# A minibinder interface on bacterial phosphoglycerate mutase

The target was a bacterial protein annotated as a phosphoglycerate mutase. The site considered here was a surface of helices and loops on which aromatic and aliphatic side chains lay among charged ones.

The target sequence was: MTVWFVTHAEPVVDPTVPIGSWGLSPVGRARAGAWRAPVSCPVVSSTERKAVETAELVAGGRPVDQDPALGEIDRSATGYLPFDEFDALVDAFFARPTESVRGWERAVDAQDRIVTAVRSHAGAGDVVLVSHGAVGALLRASLSGEPIARTAEQPGMGSVLTLDPVSWRATSGWQRLPLPA

The starting binder, a 66-residue miniprotein with three helices, was: MFTEEEWRRRKRRNAAAQKRLEEKYPEIFPAGIPPIVADFQRFKDEHEDELSEDDLDLLDYVFSLY

Predicted starting complex, target first:
Amino acid sequence: MTVWFVTHAEPVVDPTVPIGSWGLSPVGRARAGAWRAPVSCPVVSSTERKAVETAELVAGGRPVDQDPALGEIDRSATGYLPFDEFDALVDAFFARPTESVRGWERAVDAQDRIVTAVRSHAGAGDVVLVSHGAVGALLRASLSGEPIARTAEQPGMGSVLTLDPVSWRATSGWQRLPLPA
Amino acid sequence: MFTEEEWRRRKRRNAAAQKRLEEKYPEIFPAGIPPIVADFQRFKDEHEDELSEDDLDLLDYVFSLY
């Protein structure tokens, strides 16, 4: 029984639309289209367009279900921030996991949410889950039994982490989805 | 997982790349503001000879946060 936890691939940044409506870039589509789980299994996505589009490409024409519990950390309290300020808040989010920094979801709460969501979808067998980078780092910390730390982040957009949901262990590190040459 | 040293090195590299992009393309990357690039692939194609691997890694990272 295996879970493939996939992070969304590169989106097109479009400041004229809500972030949740950003679709994948050509590079993002190339990565997501170049990878498949080694077995045919259900694919479940978070609800943001970039995750849904990643999931549709990974699924290769199979149906894709959605689950809002696979969503990124809730950062809606601050809206859009300058990058250096945003990056510092992400550092604080991971460094102070029991606190709500600037009104964000607490890291421990987001970890509980993503762990619960992964366990709930794994109960019926092999599954691909398409989700996001910050919750992915939180999931990885849980799988390793290590404290929440930003060093568990994916190496880049469009990565996969393989895990055994019975033993609750990662069976791979993060691996970038392949980029066709 | 990044080791702590790998993570710190990545943070330093990304900060340097951000500064370079802000200085070189201020209309696209206003200082201290995340880039607003309507077509990331077109920007990369138009500036291919001027973008370092660190610049590309920074852009990939910034967009991964959204």
């Amino acid at each position: 029984m295996t879970v493939w936890f996939v992070t969304h691939a590169e989106p097109v940044v479009d400041p004229t639309v809500p972030i949740g409506s950003w679709g994948l870039s050509p590079v993002g589509r190339a990565r997501a289209g170049a990878w498949r789980a080694p077995v045919s299994c259900p694919v479940v996505s978070s609800t943001e367009r970039k995750a849904v589009e990643t999931a549709e490409l990974v699924a290769g024409g199979r149906p894709v279900d959605q689950d809002p519990a696979l969503g990124e950390i809730d950062r809606s309290a601050t809206g859009y921030l300058p990058f250096d300020e945003f990056d510092a808040l992400v550092d604080a989010f991971f460094a102070r996991p029991t606190e709500s920094v600037r009104g964000w979801e607490r890291a421990v709460d987001a970890q509980d949410r993503i762990v619960t969501a992964v366990r709930s979808h794994a109960g019926a067998g092999d599954v691909v889950l398409v989700s996001h980078g910050a919750v992915g780092a939180l999931l990885r910390a849980s799988l390793s039994g290590e404290p929440i730390a930003r060093t568990a982040e994916q190496p880049g957009m469009g990565s996969v982490l393989t895990l055994d949901p019975v033993s609750w262990r990662a069976t791979s590190g993060w691996q970038r989805l392949p980029l066709p040459a | 997982m990044f080791t702590e040293e790998e993570w710190r090195r990545r943070k330093r590299r990304n900060a340097a790349a951000q500064k370079r992009l802000e200085e070189k393309y201020p209309e696209i990357f206003p200082a201290g503001i995340p880039p607003i690039v309507a077509d990331f692939q077109r920007f990369k194609d138009e500036h291919e000879d001027e973008l370092s691997e660190d610049d590309l890694d920074l852009l990939d990272y910034v967009f991964s946060l959204y």

All structures were generated by modelling, and all effects on binding were predicted from them rather than measured. Each mutant was made from the best design so far, called the template, and compared with it. Mutations came in pairs, so their individual contributions could only be inferred.

## The helices and the N-terminal loop

The first mutant combined R9E in the binder's first helix with A38E in its second. The starting design could not be placed reliably on the target, so neither original residue had assignable contacts. The mutant's predicted grip was tighter than before, and it became the template. Binder E38 rested against target V12, while E9 found no lasting partner. Both mutations made the binder more negative, but the single side chain touching the target did little to explain the gain.

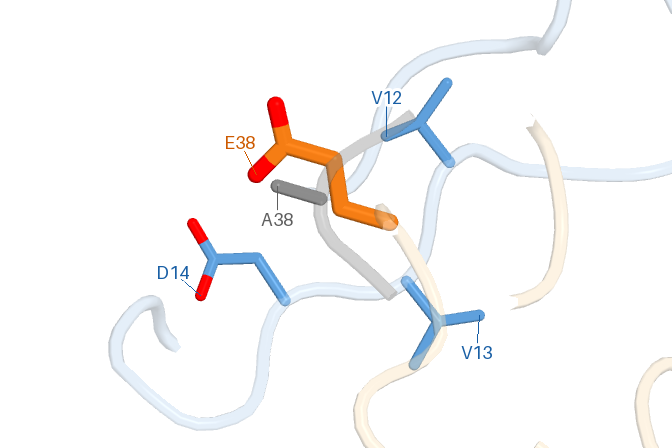
A38E is shown near target V12, V13 and D14, with the old side chain in gray, the new one in orange and target residues in blue. In every panel, a dashed line is a polar contact in that particular model; the text counts only contacts that most of the models share.

F2V was paired with D57P. Binder F2 had lain against target T151 and shared a backbone hydrogen bond with it, while D57, in the third helix, had grazed target P155. Predicted binding moved sharply downward, and the template was kept. No reliable bound arrangement remained. Valine may have covered T151 less well, and proline, which lacks an amide hydrogen, may have disrupted the helix.

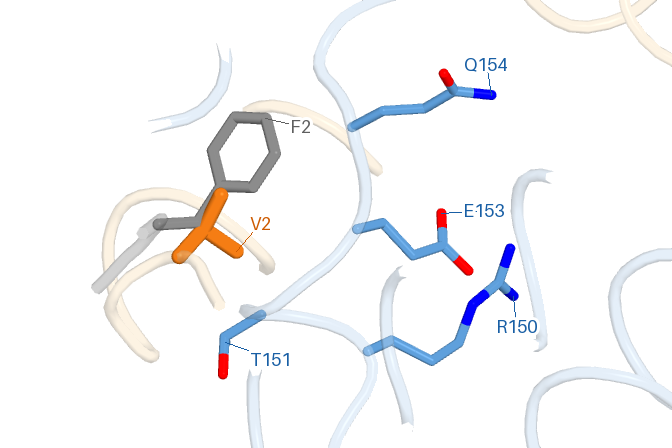
F2V is overlaid on the template's pose beside target R150, T151, E153 and Q154.

E4K and K11E reversed two charges in the first helix. Binder E4 had brushed target T151, and K11 had formed salt bridges with target D87 and D91, close to the like charge of R150. The computed outcome was a steep decline in binding, and the pair was discarded. The mutant could not be positioned with confidence, plausibly because glutamate at position 11 was repelled by the aspartates that had attracted lysine.

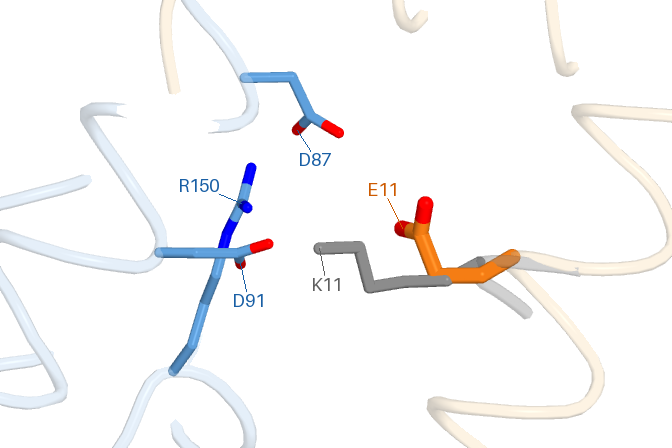
K11E is shown with target D87, D91 and R150.

## The C-terminal end

S64W and Y66Q altered the binder's far end, where S64 had touched target M157. Binder Y66 had nestled against target W22, Y80 and F86, hydrogen bonding to the L81 backbone and, through its own backbone, to K50 and R75. The modelled grip was looser, and the template stood. W64 still met M157, but Q66 kept only Y80. The salt bridge from binder D60 to target R176 also disappeared, as did the packing of binder Y61 and F63 against target F83 and M157. Glutamine probably replaced a ring poorly among aromatic neighbours, although the bulky tryptophan may also have displaced the helix.

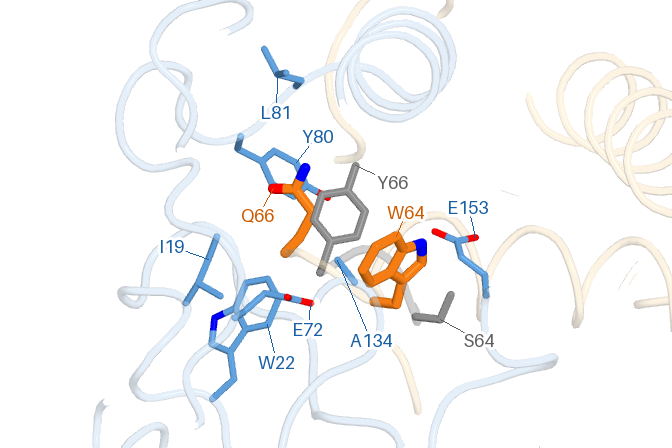
Y66Q and S64W are shown with target residues including I19, W22, Y80 and L81.

L58F and F63Y enlarged two side chains in the third helix. Binder L58 had no persistent contact, and F63 had leaned on target M157. Predicted binding moved in neither direction to any real extent, and neither mutation was retained. Binder F58 reached target F83, Y63 lay against target V13, and binder R10 gained a salt bridge to target E153. Added contacts thus did not guarantee a better design.

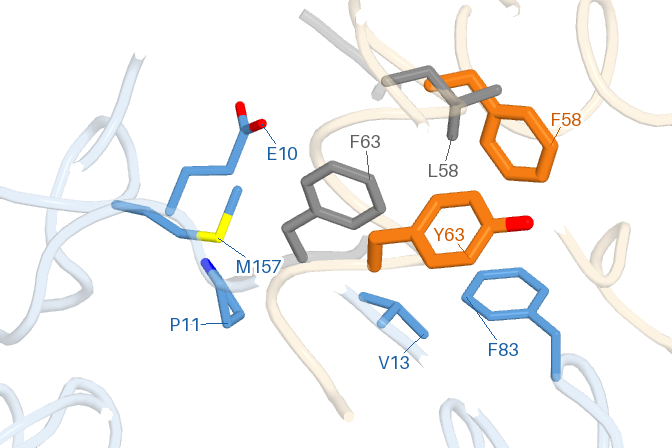
F63Y and L58F are shown with target E10, P11, V13, F83 and M157.

R10V was combined with Y66H. Binder R10 had donated a hydrogen bond to the backbone of target P155, while Y66 had occupied the target's aromatic cluster. The predicted result was a large decline in binding, leaving the template unchanged. No dependable pose emerged. Valine could not supply arginine's side-chain hydrogen bond, and histidine, like glutamine, may have been too small and polar to replace tyrosine.

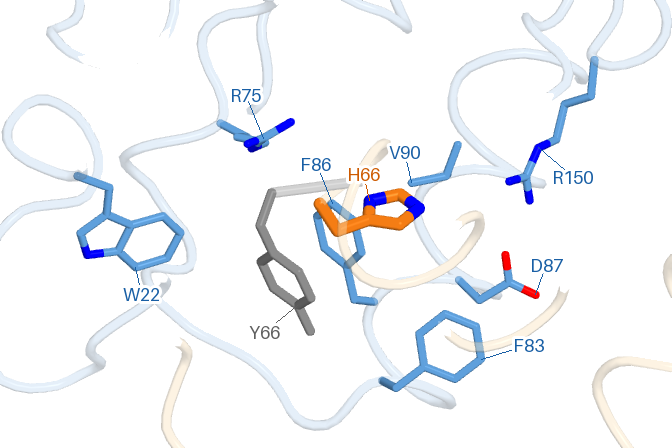
Y66H is overlaid on the template's pose among target residues including W22, R75, F83 and F86.

## The first helix and its flanking loops

W7Y and R10G both fell in the first helix. Binder W7 had rested on target R150, T151 and E153, near the bond from R10 to target P155. This mutant's computed grip was far looser, and it was set aside. Its placement was uncertain. Tyrosine probably covered less surface than tryptophan, while glycine removed the arginine side chain and may have destabilised the helix.

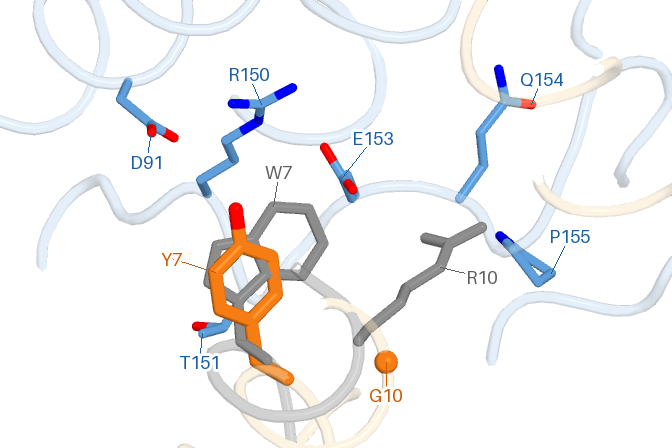
W7Y and R10G are shown with target residues including R150, T151, E153 and P155.

T3R and I33V changed loop residues that had only skimmed the target, at T151 and P82 respectively. The direction of predicted binding was downward, so the template remained. The mutant had no well-defined position on the target, and such light original contacts did not explain the loss.

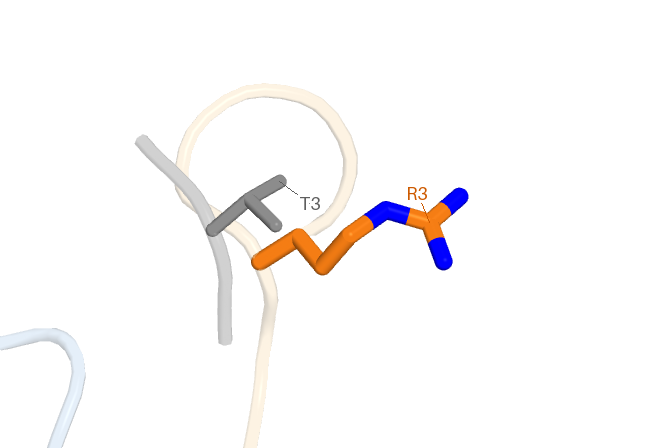
T3R is shown, with no target residue near enough to be drawn.

Q18H in the first helix accompanied P35A in the central loop. Binder Q18 had lain against target F83, and the P35 backbone had accepted a hydrogen bond from target Y80. The outcome was an improvement in predicted binding, and both mutations entered the template. H18 kept the F83 contact and added a hydrogen bond to target D84, whereas A35 merely grazed target P15. Binder M1 reached target E146, and binder P34 left Y80. Histidine may have suited a spot where aromatic and acidic residues adjoined, though the more flexible loop could also have contributed.

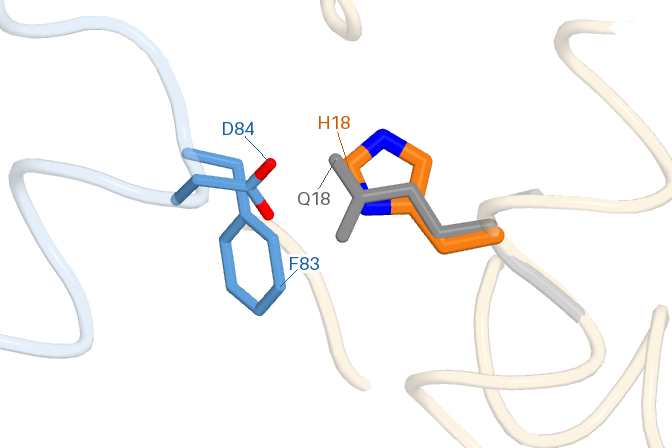
Q18H is shown beside target F83 and D84.

## The third helix and its neighbours

V37I was paired with D60V. Binder V37 had lightly touched target V12, V13 and D14, while D60 had formed its salt bridge with target R176 despite lying near target E10. The predicted hold on the target loosened, and the pair was dropped. The binder shifted, bringing I37 against target P15, F40 against target V13, and V60 against target E10, P11 and M157. Binder Y66 gained packing with L81 but lost W22 and R75, H18 lost its bond to D84, and binder D57 approached the like-charged E10. The new nonpolar contacts apparently did not repay the lost salt bridge and the rearrangement.

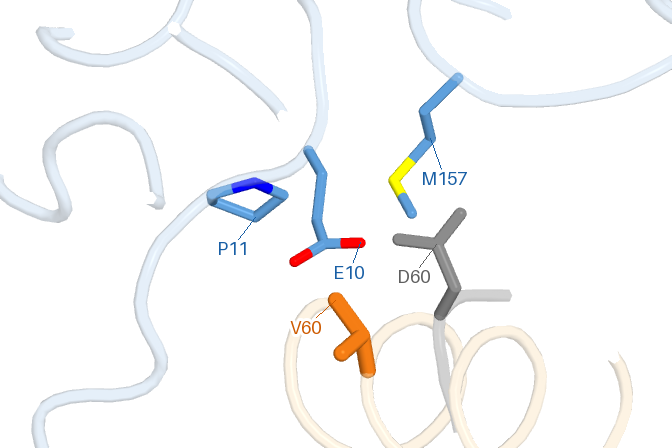
D60V is shown near target E10, P11 and M157, with the old binder overlaid on the new pose.

L58E and S64N both lay in the third helix. In the current template, binder L58 touched target F83, and S64 met target M157 while its backbone bonded to Q154. Computed binding went steeply downward, and the template was retained. No trustworthy complex was obtained. A carboxylate beside F83 was probably unfavourable, and position 64 may have had little room for asparagine, as for tryptophan earlier.

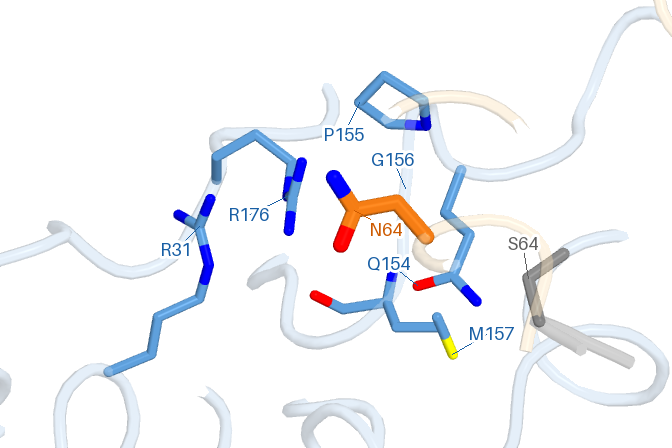
S64N is overlaid on the template's pose near target residues including Q154, G156, M157 and R176.

H18Q restored the original glutamine, alongside D45N in the second helix. Binder H18 had engaged target F83 and D84, whereas D45 had no regular partner. The change brought a large decline in predicted binding and was not kept. Q18 still bonded to D84 but no longer lay against F83. Binder P34 gained contacts with target Y80 and F83, and the D60 salt bridge to target R176 was lost. This was consistent with a preference for histidine at position 18, although an indirect effect of D45N could not be excluded.

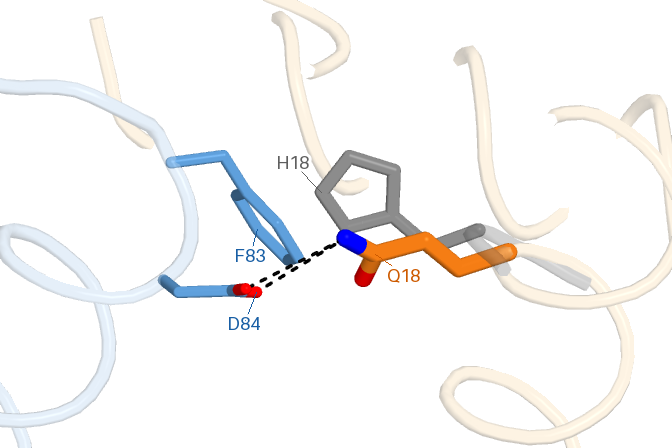
H18Q is shown beside target F83 and D84.

W7Y recurred, this time with F63E. Binder W7 had covered target R150, T151 and E153, and F63 had rested on target V13. The modelled grip was much looser, so the template stood. The binder could not be placed reliably. Both mutants containing W7Y had now fared badly, but glutamate at position 63 was also suspect, since it put a charge on a nonpolar patch that had accommodated phenylalanine and tyrosine.

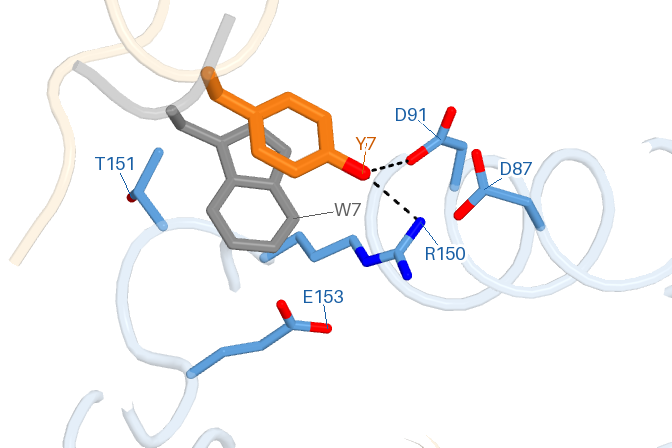
W7Y is shown with target D87, D91, R150, T151 and E153.

A35L was combined with D60S. Binder A35 had only brushed target P15, while D60 had paired with target R176 near E10. Predicted binding turned sharply downward, and the mutant was discarded. Its bound arrangement was unresolved. Serine, like valine, could not form the salt bridge, suggesting that this attraction outweighed repulsion from E10, though leucine may also have crowded the loop.

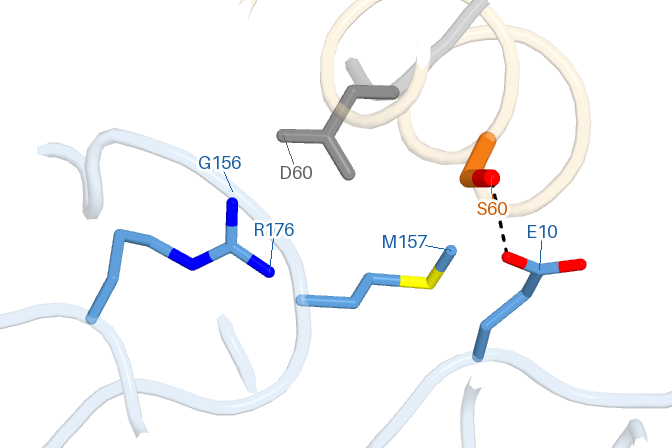
D60S is shown with target E10, G156, M157 and R176.

## The central loop and second helix

I33T was paired with F43L. Binder I33 had lain against target Y80 and P82, while F43, in the second helix, had made no sustained target contact. The outcome was a large improvement in predicted binding, and the mutant became the template. Neither new side chain held a steady contact, but the binder shifted. Its A35 formed a backbone-to-backbone hydrogen bond with target F83, and its P34 and F2 settled against target P82 and P155 respectively. Binder M1 left E146, and H18 lost its bond to D84. The benefit was presumably indirect, with the smaller side chains perhaps allowing the loop and helices to reseat.

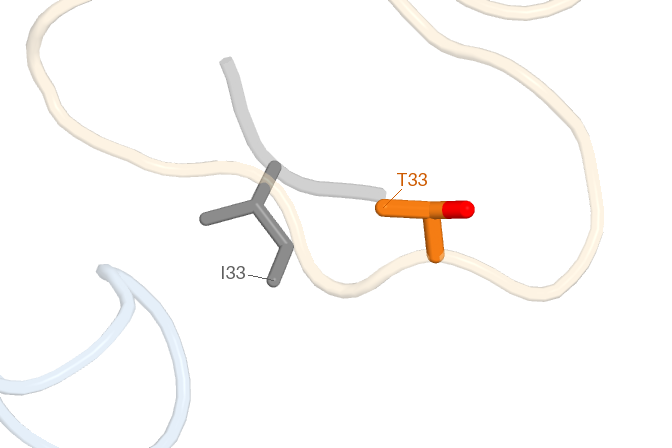
I33T is shown with the old binder overlaid on the new pose and no target residue near enough to be drawn.

## The interface as a whole

The best design carried R9E, Q18H, I33T, P35A, A38E and F43L. Its interface was modelled with confidence, and it was predicted to bind far better than the starting design.

Its sequence was: MFTEEEWRERKRRNAAAHKRLEEKYPEIFPAGTPAIVEDFQRLKDEHEDELSEDDLDLLDYVFSLY

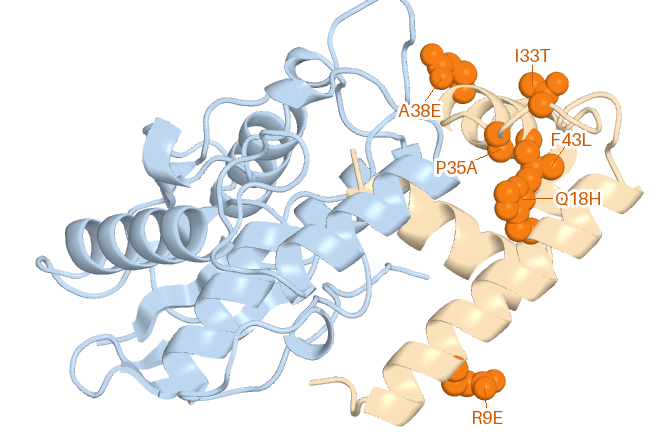
The final complex is shown with the target in pale blue, the binder in pale orange and side chains that differ from the start as orange spheres.

The predictions favoured large aromatic side chains at both ends of the binder: F2 on target T151 and P155, W7 across R150, T151 and E153, and Y66 among I19, W22, Y80 and F86. Between them, binder H18, F40, Y61, V62 and L65 surrounded target F83 with rings and aliphatic groups, and an aromatic residue at position 63 covered target V13. Binder residues 34 to 38 followed the surface around target Y80, P82 and F83, partly through backbone hydrogen bonds, in a pose that accompanied smaller residues at positions 33 and 43.

The favoured polar contacts joined binder K11 to target D87 and D91, binder D60 to target R176, binder K44 to target E10, and binder R10 to the target P155 backbone. With the caveat that no mutation was tested alone, the predictions argued against reversing the charge at position 11, removing it at 10 or 60, shrinking the aromatics at 2, 7 or 66, enlarging S64, placing acids at 58 or 63, and introducing proline into the third helix.